The surface this nanobody covers is a patch of strands, helix and loops in the latter half of the target sequence, which comes from an integrase DNA-binding domain-containing protein of Rickettsia felis.

Target sequence: MRKQPLYFNFTKNNLLKIEPPREKRTLYKDTKEKGLVLIVSYGGSKTFYLAQMVKDEYKRIKLGRFPDLPVEEARLMSTPVEK

Starting nanobody: QVQLVESGGGLVQPGGSLRLSCAASGSTSRIFTMGWYRQAPGKQRELVAHIFRSGSTRYADSVKGRFTISRDNAKNTVYLQMNSLKPEDTAVYYCNEIRRPTLSEIGRGSEPYESWGQGTQVTVSS

Predicted starting complex, target first:
């Protein structure tokens, strides 16, 4: 029985090992990029989100689906764009 | 916002080549990812290729070695060079872009924008 902790360093290999949850979607958080979250659905899809507190609300913004969006690119998308 | 205009589709024989273009206009400075998806009749839309702001590229397994995505930043245009075309490549090809939202946009409740072109038909037939 192999479980991924909910907080871990997102790598391609670690994300590939995540199995679909049996009952409810599971939310994982990257230790390297604050706010980067992976949600694994019941059907097994793995989707990156940016999670931030905005105006006293917790919001998740979809970034893209693993592995089409690689971890490194998801991390770059999680960094605020300079103005 | 961002407008995407595809061109370059058409009818081609198996083994032939086509080059698709997707020109982006409007608020293009925050475009993070551009790419191509395709949808054949009765099938779900599937990823063909992405090019990221970093310059990195990703391809669907079914097109690796045959298709090449590239970008001309001066023209805000991405290209899909399609070589060794097969009948199973027949589909409507859609250009897509994803913009990185600013903290201000998130604060206003705006979503990260992804924009789609209207699609261009590629038909590979004898």
């Amino acid at each position: 029985m192999r479980k991924q902790p909910l907080y871990f360093n997102f790598t391609k290999n670690n994300l590939l090992k995540i199995e679909p949850p049996r009952e409810k979607r599971t939310l994982y958080k990257d230790t390297k990029e604050k706010g980067l979250v992976l949600i694994v659905s019941y059907g097994g899809s793995k989707t990156f989100y940016l999670a931030q507190m905005v105006k006293d609300e917790y919001k998740r913004i979809k970034l893209g689906r693993f592995p089409d969006l690689p971890v490194e690119e998801a991390r770059l998308m999680s960094t605020p764009v300079e103005k | 916002q961002v407008q995407l205009v595809e061109s370059g589709g058409g009818l081609v024989q198996p083994g032939g080549s086509l080059r698709l273009s997707c020109a982006a206009s409007g608020s293009t400075s925050r475009i993070f990812t551009m790419g191509w998806y395709r949808q054949a009749p009765g099938k779900q839309r599937e990823l063909v290729a992405h090019i990221f702001r970093s310059g990195s590229t990703r391809y669907a397994d079914s097109v690796k070695g045959r298709f090449t995505i590239s970008r001309d930043n001066a023209k805000n245009t991405v290209y899909l060079q399609m070589n060794s075309l097969k009948p199973e490549d027949t589909a409507v090809y859609y250009c897509n872009e994803i913009r990185r939202p600013t903290l201000s946009e998130i604060g206003r409740g705006s979503e990260p924008y992804e924009s789609w072109g209207q699609g261009t038909q590629v038909t590979v037939s004898s």

All structures and binding outcomes here are computed, not measured. Numbering runs sequentially along each chain, without an antibody scheme. Every edit is in the binder, and each candidate is built on and compared with the best design so far, initially the starting nanobody.

Q: If p.Phe32Leu + p.Thr33Ile + p.Phe52Tyr were made, would you expect a stronger or weaker binder?

A: Much stronger, by prediction. The starting design has no reliable placement, but this candidate docks. In CDR1, Leu32 rests against target Glu73 and Leu76, and Ile33 against Glu73. In CDR2, Tyr52 meets target Pro70 and hydrogen-bonds to the Asp68 backbone. Branched nonpolar side chains plausibly suit the helix face, though the three edits share the credit. This becomes the best design so far.

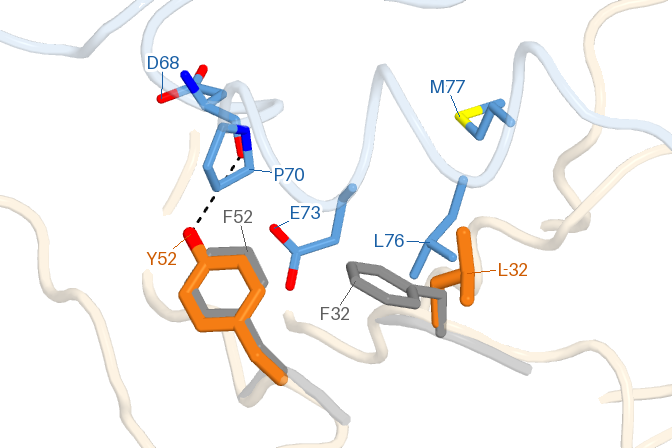
Edits p.Phe52Tyr + p.Phe32Leu near target Asp68, Pro70, Glu73 and Leu76, with old side chains gray, new ones orange and target residues blue. Each close-up shows one of several predicted models, with close polar atoms joined by dashes; only those that persist from model to model count as bonds in the text.

Q: Tighter or looser predicted binding after p.Thr102Val + p.Ser110Ala + p.Tyr113Leu?

A: Far looser. In CDR3, Thr102 lies against target Lys83 and Tyr113 against Ile61 and Met77, while neither replacement keeps a steady contact. Ala110 gains backbone hydrogen bonds to target Arg60 and Lys62, but the binder shifts. Although Ile33 reaches target Met77, the binder's Leu32, Tyr52 and Ile98 all lose packing, which probably outweighs the gains. The edits are dropped.

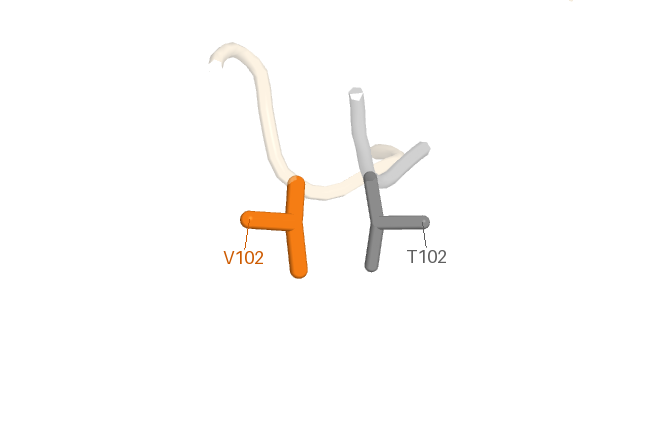
Edit p.Thr102Val, with no target residue close enough to draw.

Q: With p.Tyr52Met + p.Arg99Trp + p.Arg100Trp, is modelled binding tightened or loosened?

A: Greatly loosened, by the look of it, with no dependable docking. Arg99 only grazes target Met77, but Arg100 hydrogen-bonds to Thr79 and the backbones of Leu76 and Thr79, and lies along Leu76 and Val81. Rigid tryptophan is unlikely to reproduce that network. Methionine also removes the Tyr52 hydroxyl.

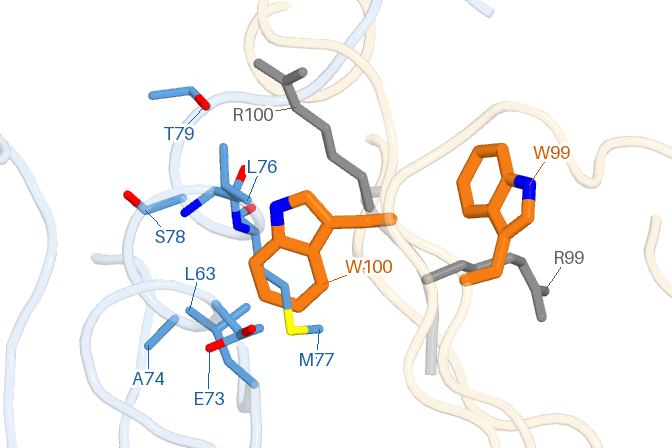
Edits p.Arg100Trp + p.Arg99Trp near target Leu76, Met77 and Thr79.

Q: For the p.Arg58Asn + p.Arg100Val + p.Thr102Met candidate, which way does predicted binding move?

A: Steeply downward, and no credible complex forms. Arg58 in CDR2 touches target Pro67 and makes a salt bridge with Asp68, which neutral asparagine cannot do. Valine has neither the reach nor the side-chain hydrogen-bond donors of Arg100, and the Thr102 contact with target Lys83 is disturbed too. Any of these may contribute.

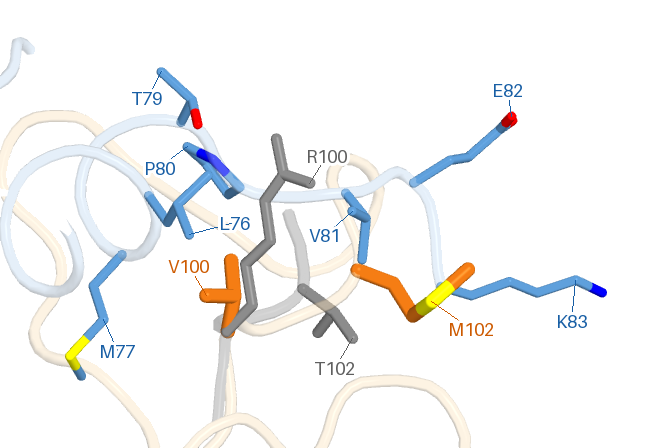
Edits p.Arg100Val + p.Thr102Met near target Leu76, Thr79, Val81 and Lys83.

Q: Judge the p.Leu32Pro + p.Tyr52Val + p.Ile98Gly candidate: does computed binding drop?

A: Yes, it drops sharply, leaving the binder's placement uncertain. Each CDR gives up a packing residue: Leu32 on the target helix, Tyr52 on target Pro70 and Ile98 on target Met77. The smaller replacements probably leave gaps, and proline and glycine may also alter the loops' shapes.

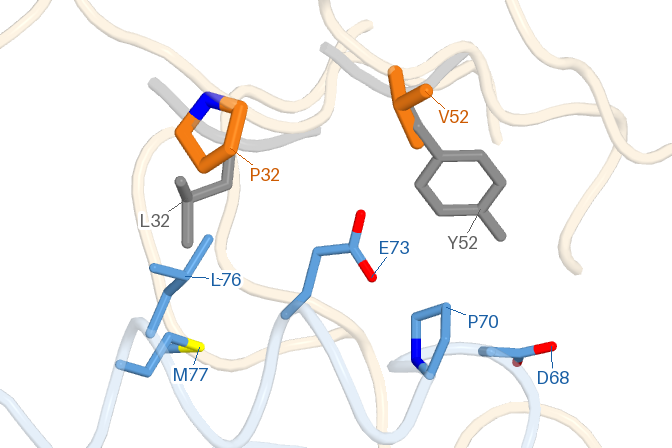
Edits p.Tyr52Val + p.Leu32Pro near target Pro70, Glu73 and Leu76.

Q: If p.Ile33Asp + p.Ile98Thr were made, would you predict a stronger or weaker binder?

A: Much weaker, without a trustworthy docked position. Ile33 sits against target Glu73, so aspartate would bring two negative charges together. Threonine offers target Met77 less nonpolar surface than Ile98 does. Both explanations are plausible, and this candidate cannot separate them.

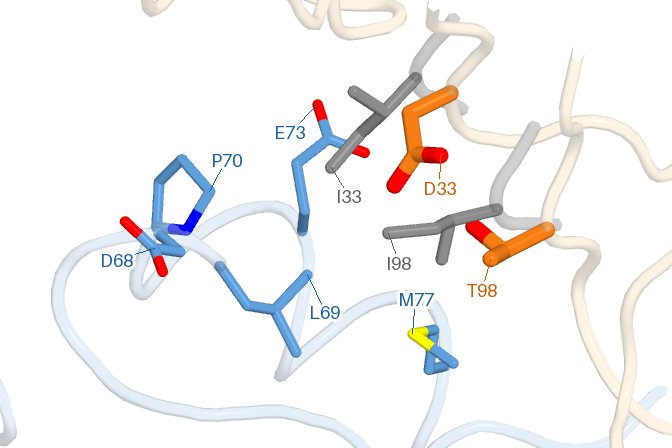
Edits p.Ile33Asp + p.Ile98Thr near target Glu73 and Met77.

Q: Is binding expected to be tighter or looser after p.Arg58Val + p.Pro101Asn?

A: Far looser, with no convincing fit. Valine forfeits the Arg58 salt bridge to target Asp68. Pro101 rests on target Met77 and shares a backbone hydrogen bond with Val81. Asparagine could in principle keep that bond, but lacks the ring that may hold CDR3 in position.

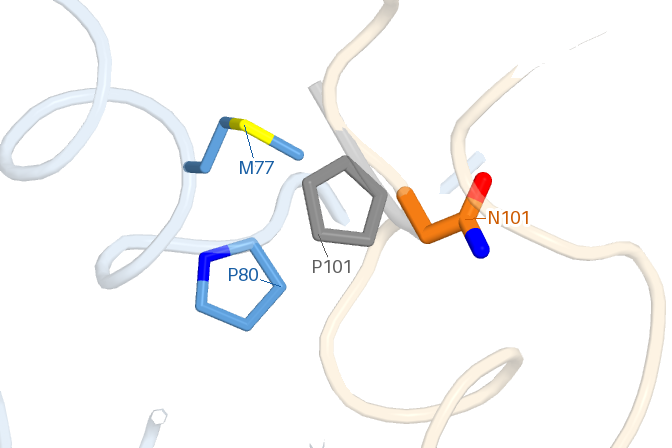
Edit p.Pro101Asn near target Met77 and Pro80.

Q: With p.Ile33Arg + p.Pro101Ala + p.Ile106Glu, is predicted binding tightened or loosened?

A: Markedly loosened, it seems, and the binder finds no settled position. Ile106 in CDR3 nestles among target Leu50, Ile61 and Pro80, an oily patch where glutamate is probably costly to bury. Alanine removes the Pro101 ring. Arg33 might be expected to pair with target Glu73, but any such benefit fails to rescue the combination.

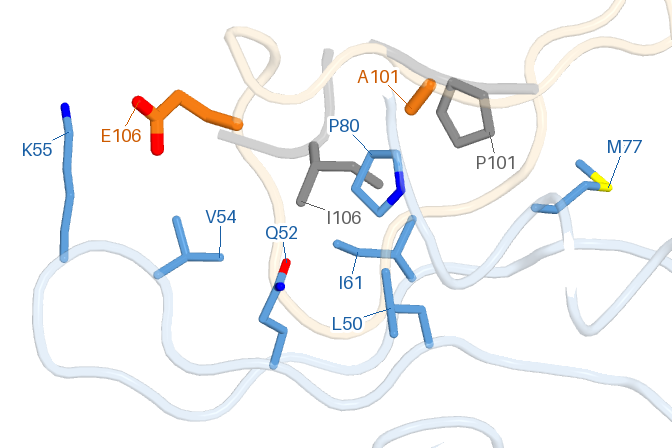
Edits p.Ile106Glu + p.Pro101Ala near target Leu50, Ile61, Met77 and Pro80.

Q: For the p.His50Tyr + p.Ile98Arg + p.Ile106Val candidate, what is the direction of any computed change in binding?

A: No clear change. Tyr50 in CDR2 reproduces the packing and backbone hydrogen bond that His50 makes with target Asp68. Val106 keeps target Leu50 and Pro80, exchanging Ile61 for Gln52. Arg98 leaves target Met77 and merely brushes Leu63, Gly64, Arg65 and Leu69, while Pro101 gains target Pro80. The exchanges appear to balance, and the best design so far stands.

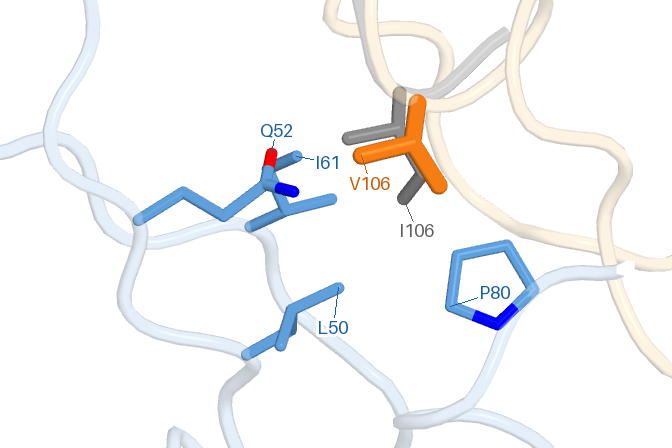
Edit p.Ile106Val near target Leu50, Gln52, Ile61 and Pro80.

Q: Judge the p.Arg30Glu + p.Pro101Leu + p.Thr102Val candidate: does predicted binding drop?

A: Yes, it falls a long way, and docking becomes unreliable. Arg30 in CDR1 touches target Val81, and glutamate reverses its charge not far from target Glu82. Thr102 again loses its hydroxyl. Leucine is nonpolar like Pro101, so at that position loop shape may matter more than greasiness.

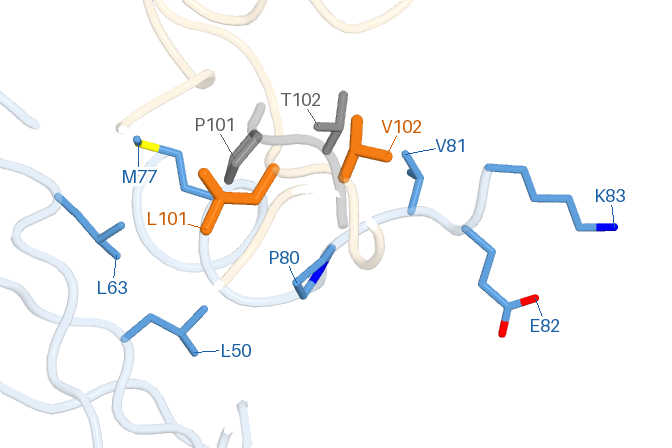
Edits p.Pro101Leu + p.Thr102Val near target Met77, Pro80, Val81 and Lys83.

Q: If p.Ile98Lys + p.Ser110Ile + p.Tyr113Lys were made, would you expect a stronger or weaker binder?

A: Stronger, by prediction, although the edited residues' contacts do not explain why. Lys98 only skims target Met77, Ile110 grazes target Ile61 as serine does, and Lys113 gives up the tyrosine's packing. The gains lie elsewhere: Tyr52 reaches target Glu73, and Pro112 settles on target Leu63 and Met77. The loops may be seating better. All three edits are carried forward.

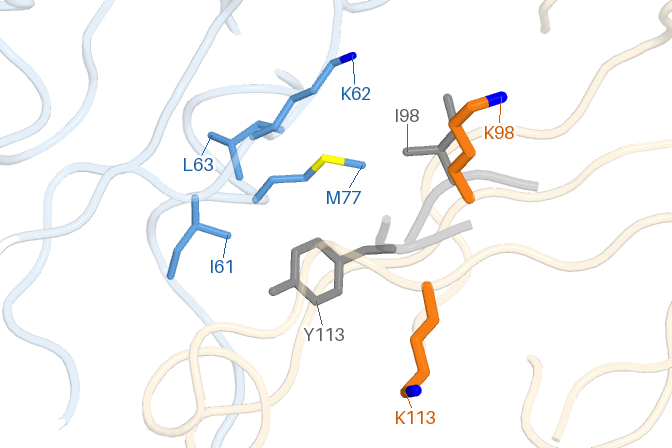
Edits p.Tyr113Lys + p.Ile98Lys near target Ile61, Leu63 and Met77.

Q: Tighter or looser modelled binding after p.Ile33Phe + p.Thr102Ile + p.Glu111Gln?

A: Looser. Phe33 presses on target Leu69 and Glu73, which Ile33 now only brushes, and Gln111 swaps the glutamate's packing on target Lys62 for a hydrogen bond to its backbone. However, Ile102 loses the threonine's hold on target Lys83, Leu103 loses packing on target Val81, and Pro112 trades target Leu63 for Ile61. A weaker CDR3 grip may be the cost, and the edits are not kept.

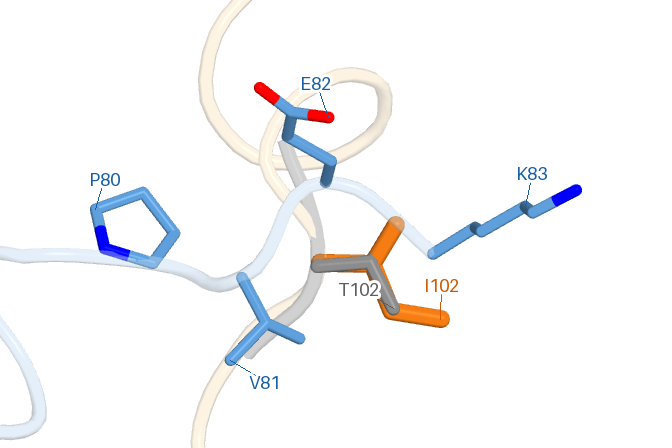
Edit p.Thr102Ile near target Pro80, Val81, Glu82 and Lys83.

Q: With p.Ile33Trp + p.Gly109Arg, is computed binding tightened or loosened?

A: Severely loosened, apparently, with no dependable complex. Ile33 lies lightly against target Leu69, Glu73 and Met77, and Gly109 in CDR3 lightly against Val54 and Ile61. Both replacements are much bulkier and may not fit. The loop might also need glycine's flexibility.

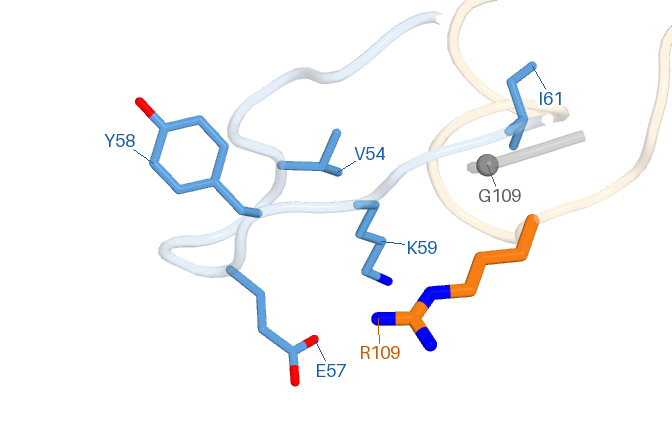
Edit p.Gly109Arg near target Val54, Lys59 and Ile61.

Q: For the p.Leu32Asp + p.Glu111His candidate, which way is binding expected to go?

A: Sharply downward, and the binder no longer docks convincingly. Leu32 now covers target Leu76 and Met77, nonpolar partners poorly suited to aspartate. Histidine also removes the negative charge of Glu111 beside target Lys62, so the loss cannot be assigned to either edit alone.

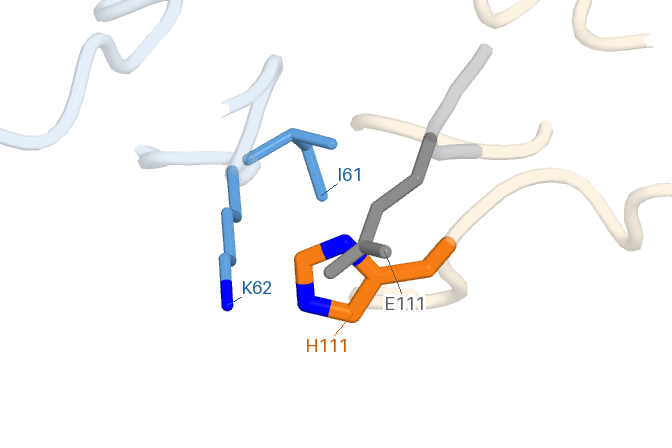
Edit p.Glu111His near target Ile61 and Lys62.

Q: Judge the p.Pro101Phe + p.Leu103Gln + p.Ile106Val candidate: does modelled binding drop?

A: Yes, it drops heavily, although the binder still docks. Phe101 exchanges target Met77 for Leu50, Leu63 and Pro80. Gln103 keeps target Pro80 and Glu82 but loses the leucine's packing on Val81. Both retain their backbone hydrogen bonds to target Val81, so those alone seem insufficient. Val106 again trades target Ile61 for Gln52, which was tolerated earlier, so suspicion falls mainly on the other two edits.

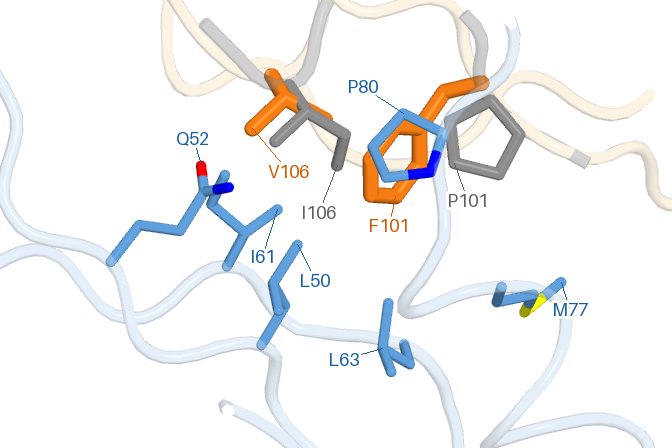
Edits p.Ile106Val + p.Pro101Phe near target Leu50, Ile61, Leu63 and Pro80.

Q: If p.Tyr52Leu + p.Lys113Tyr were made, would you predict a stronger or weaker binder?

A: Stronger. Leu52 keeps target Pro70 and Glu73 without the tyrosine's hydrogen bond to Asp68, so that bond appears dispensable. The restored Tyr113 lies on target Ile61 and Leu63, where lysine has no steady partner. Ile33, His50 and Lys98 gain packing on target Glu73, Pro70 and Met77 respectively, while Leu32, Ile106 and Pro112 each lose some. The overall fit seems better, and this becomes the best design so far.

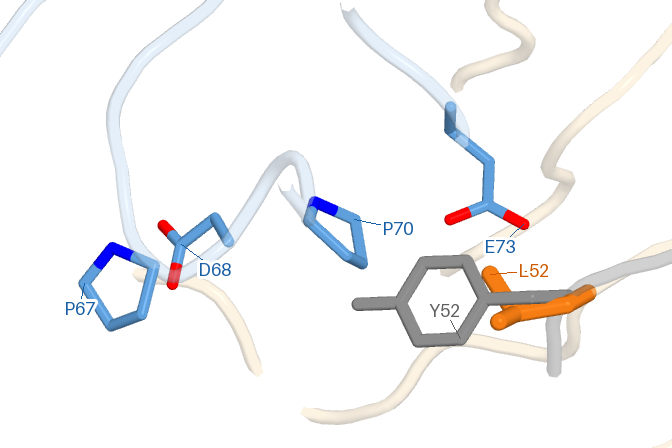
Edit p.Tyr52Leu near target Asp68, Pro70 and Glu73.

Q: Tighter or looser predicted binding after p.Leu52Ser + p.Arg100Met + p.Tyr113Arg?

A: Far looser, with no reliable placement. Serine is probably too small to cover target Pro70 and Glu73, and methionine cannot donate the side-chain hydrogen bonds Arg100 makes around target Leu76 and Thr79. Arg113 removes the ring from target Ile61 and Leu63, but lysine was tolerated there, making this the less likely cause.

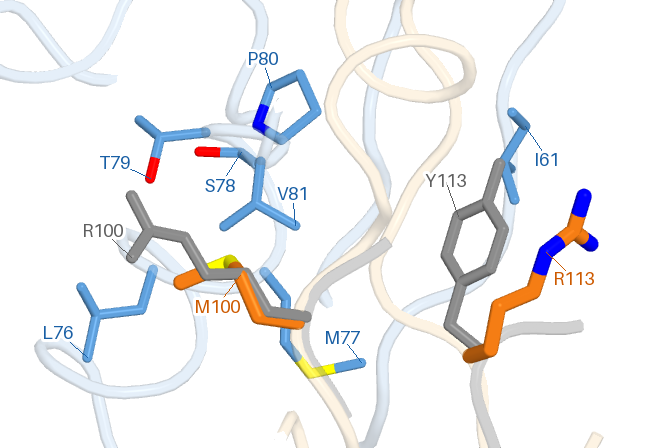
Edits p.Arg100Met + p.Tyr113Arg near target Ile61, Leu76, Thr79 and Val81.

The best design overall carries p.Phe32Leu + p.Thr33Ile + p.Phe52Leu + p.Ile98Lys + p.Ser110Ile relative to the start. It is predicted to bind far better than the starting nanobody, with moderate confidence in its interface.

Final sequence: QVQLVESGGGLVQPGGSLRLSCAASGSTSRILIMGWYRQAPGKQRELVAHILRSGSTRYADSVKGRFTISRDNAKNTVYLQMNSLKPEDTAVYYCNEKRRPTLSEIGRGIEPYESWGQGTQVTVSS

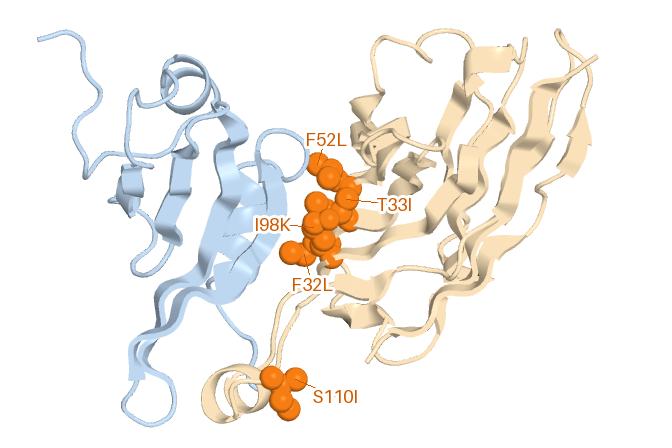
The whole final complex, with the target pale blue, the binder pale orange and side chains that differ from the start as orange spheres.

For this target, the predictions favor a CDR3 anchored along the stretch from target Leu76 to Lys83. Binder Arg100 supplies hydrogen bonds, Pro101 and Leu103 combine nonpolar packing with backbone bonds to target Val81, and Thr102 meets target Lys83. The target's strands suit a branched nonpolar residue at binder position 106 and accept tyrosine at 113, while lysine at 98 can lie against target Met77.

On the helix and the loop before it, the predictions favor medium-sized nonpolar side chains: binder Leu32, Ile33 and Leu52 against target Leu76, Glu73 and Pro70. Binder position 50 takes histidine or tyrosine beside target Asp68, with Arg58 best retained nearby.

They disfavor replacing binder Arg100, Pro101 or Thr102, putting acids at 32, 33 or 106, adding bulk at 33 or 109, and using small side chains at 52. Because every candidate combines edits, these single-position preferences remain inferences.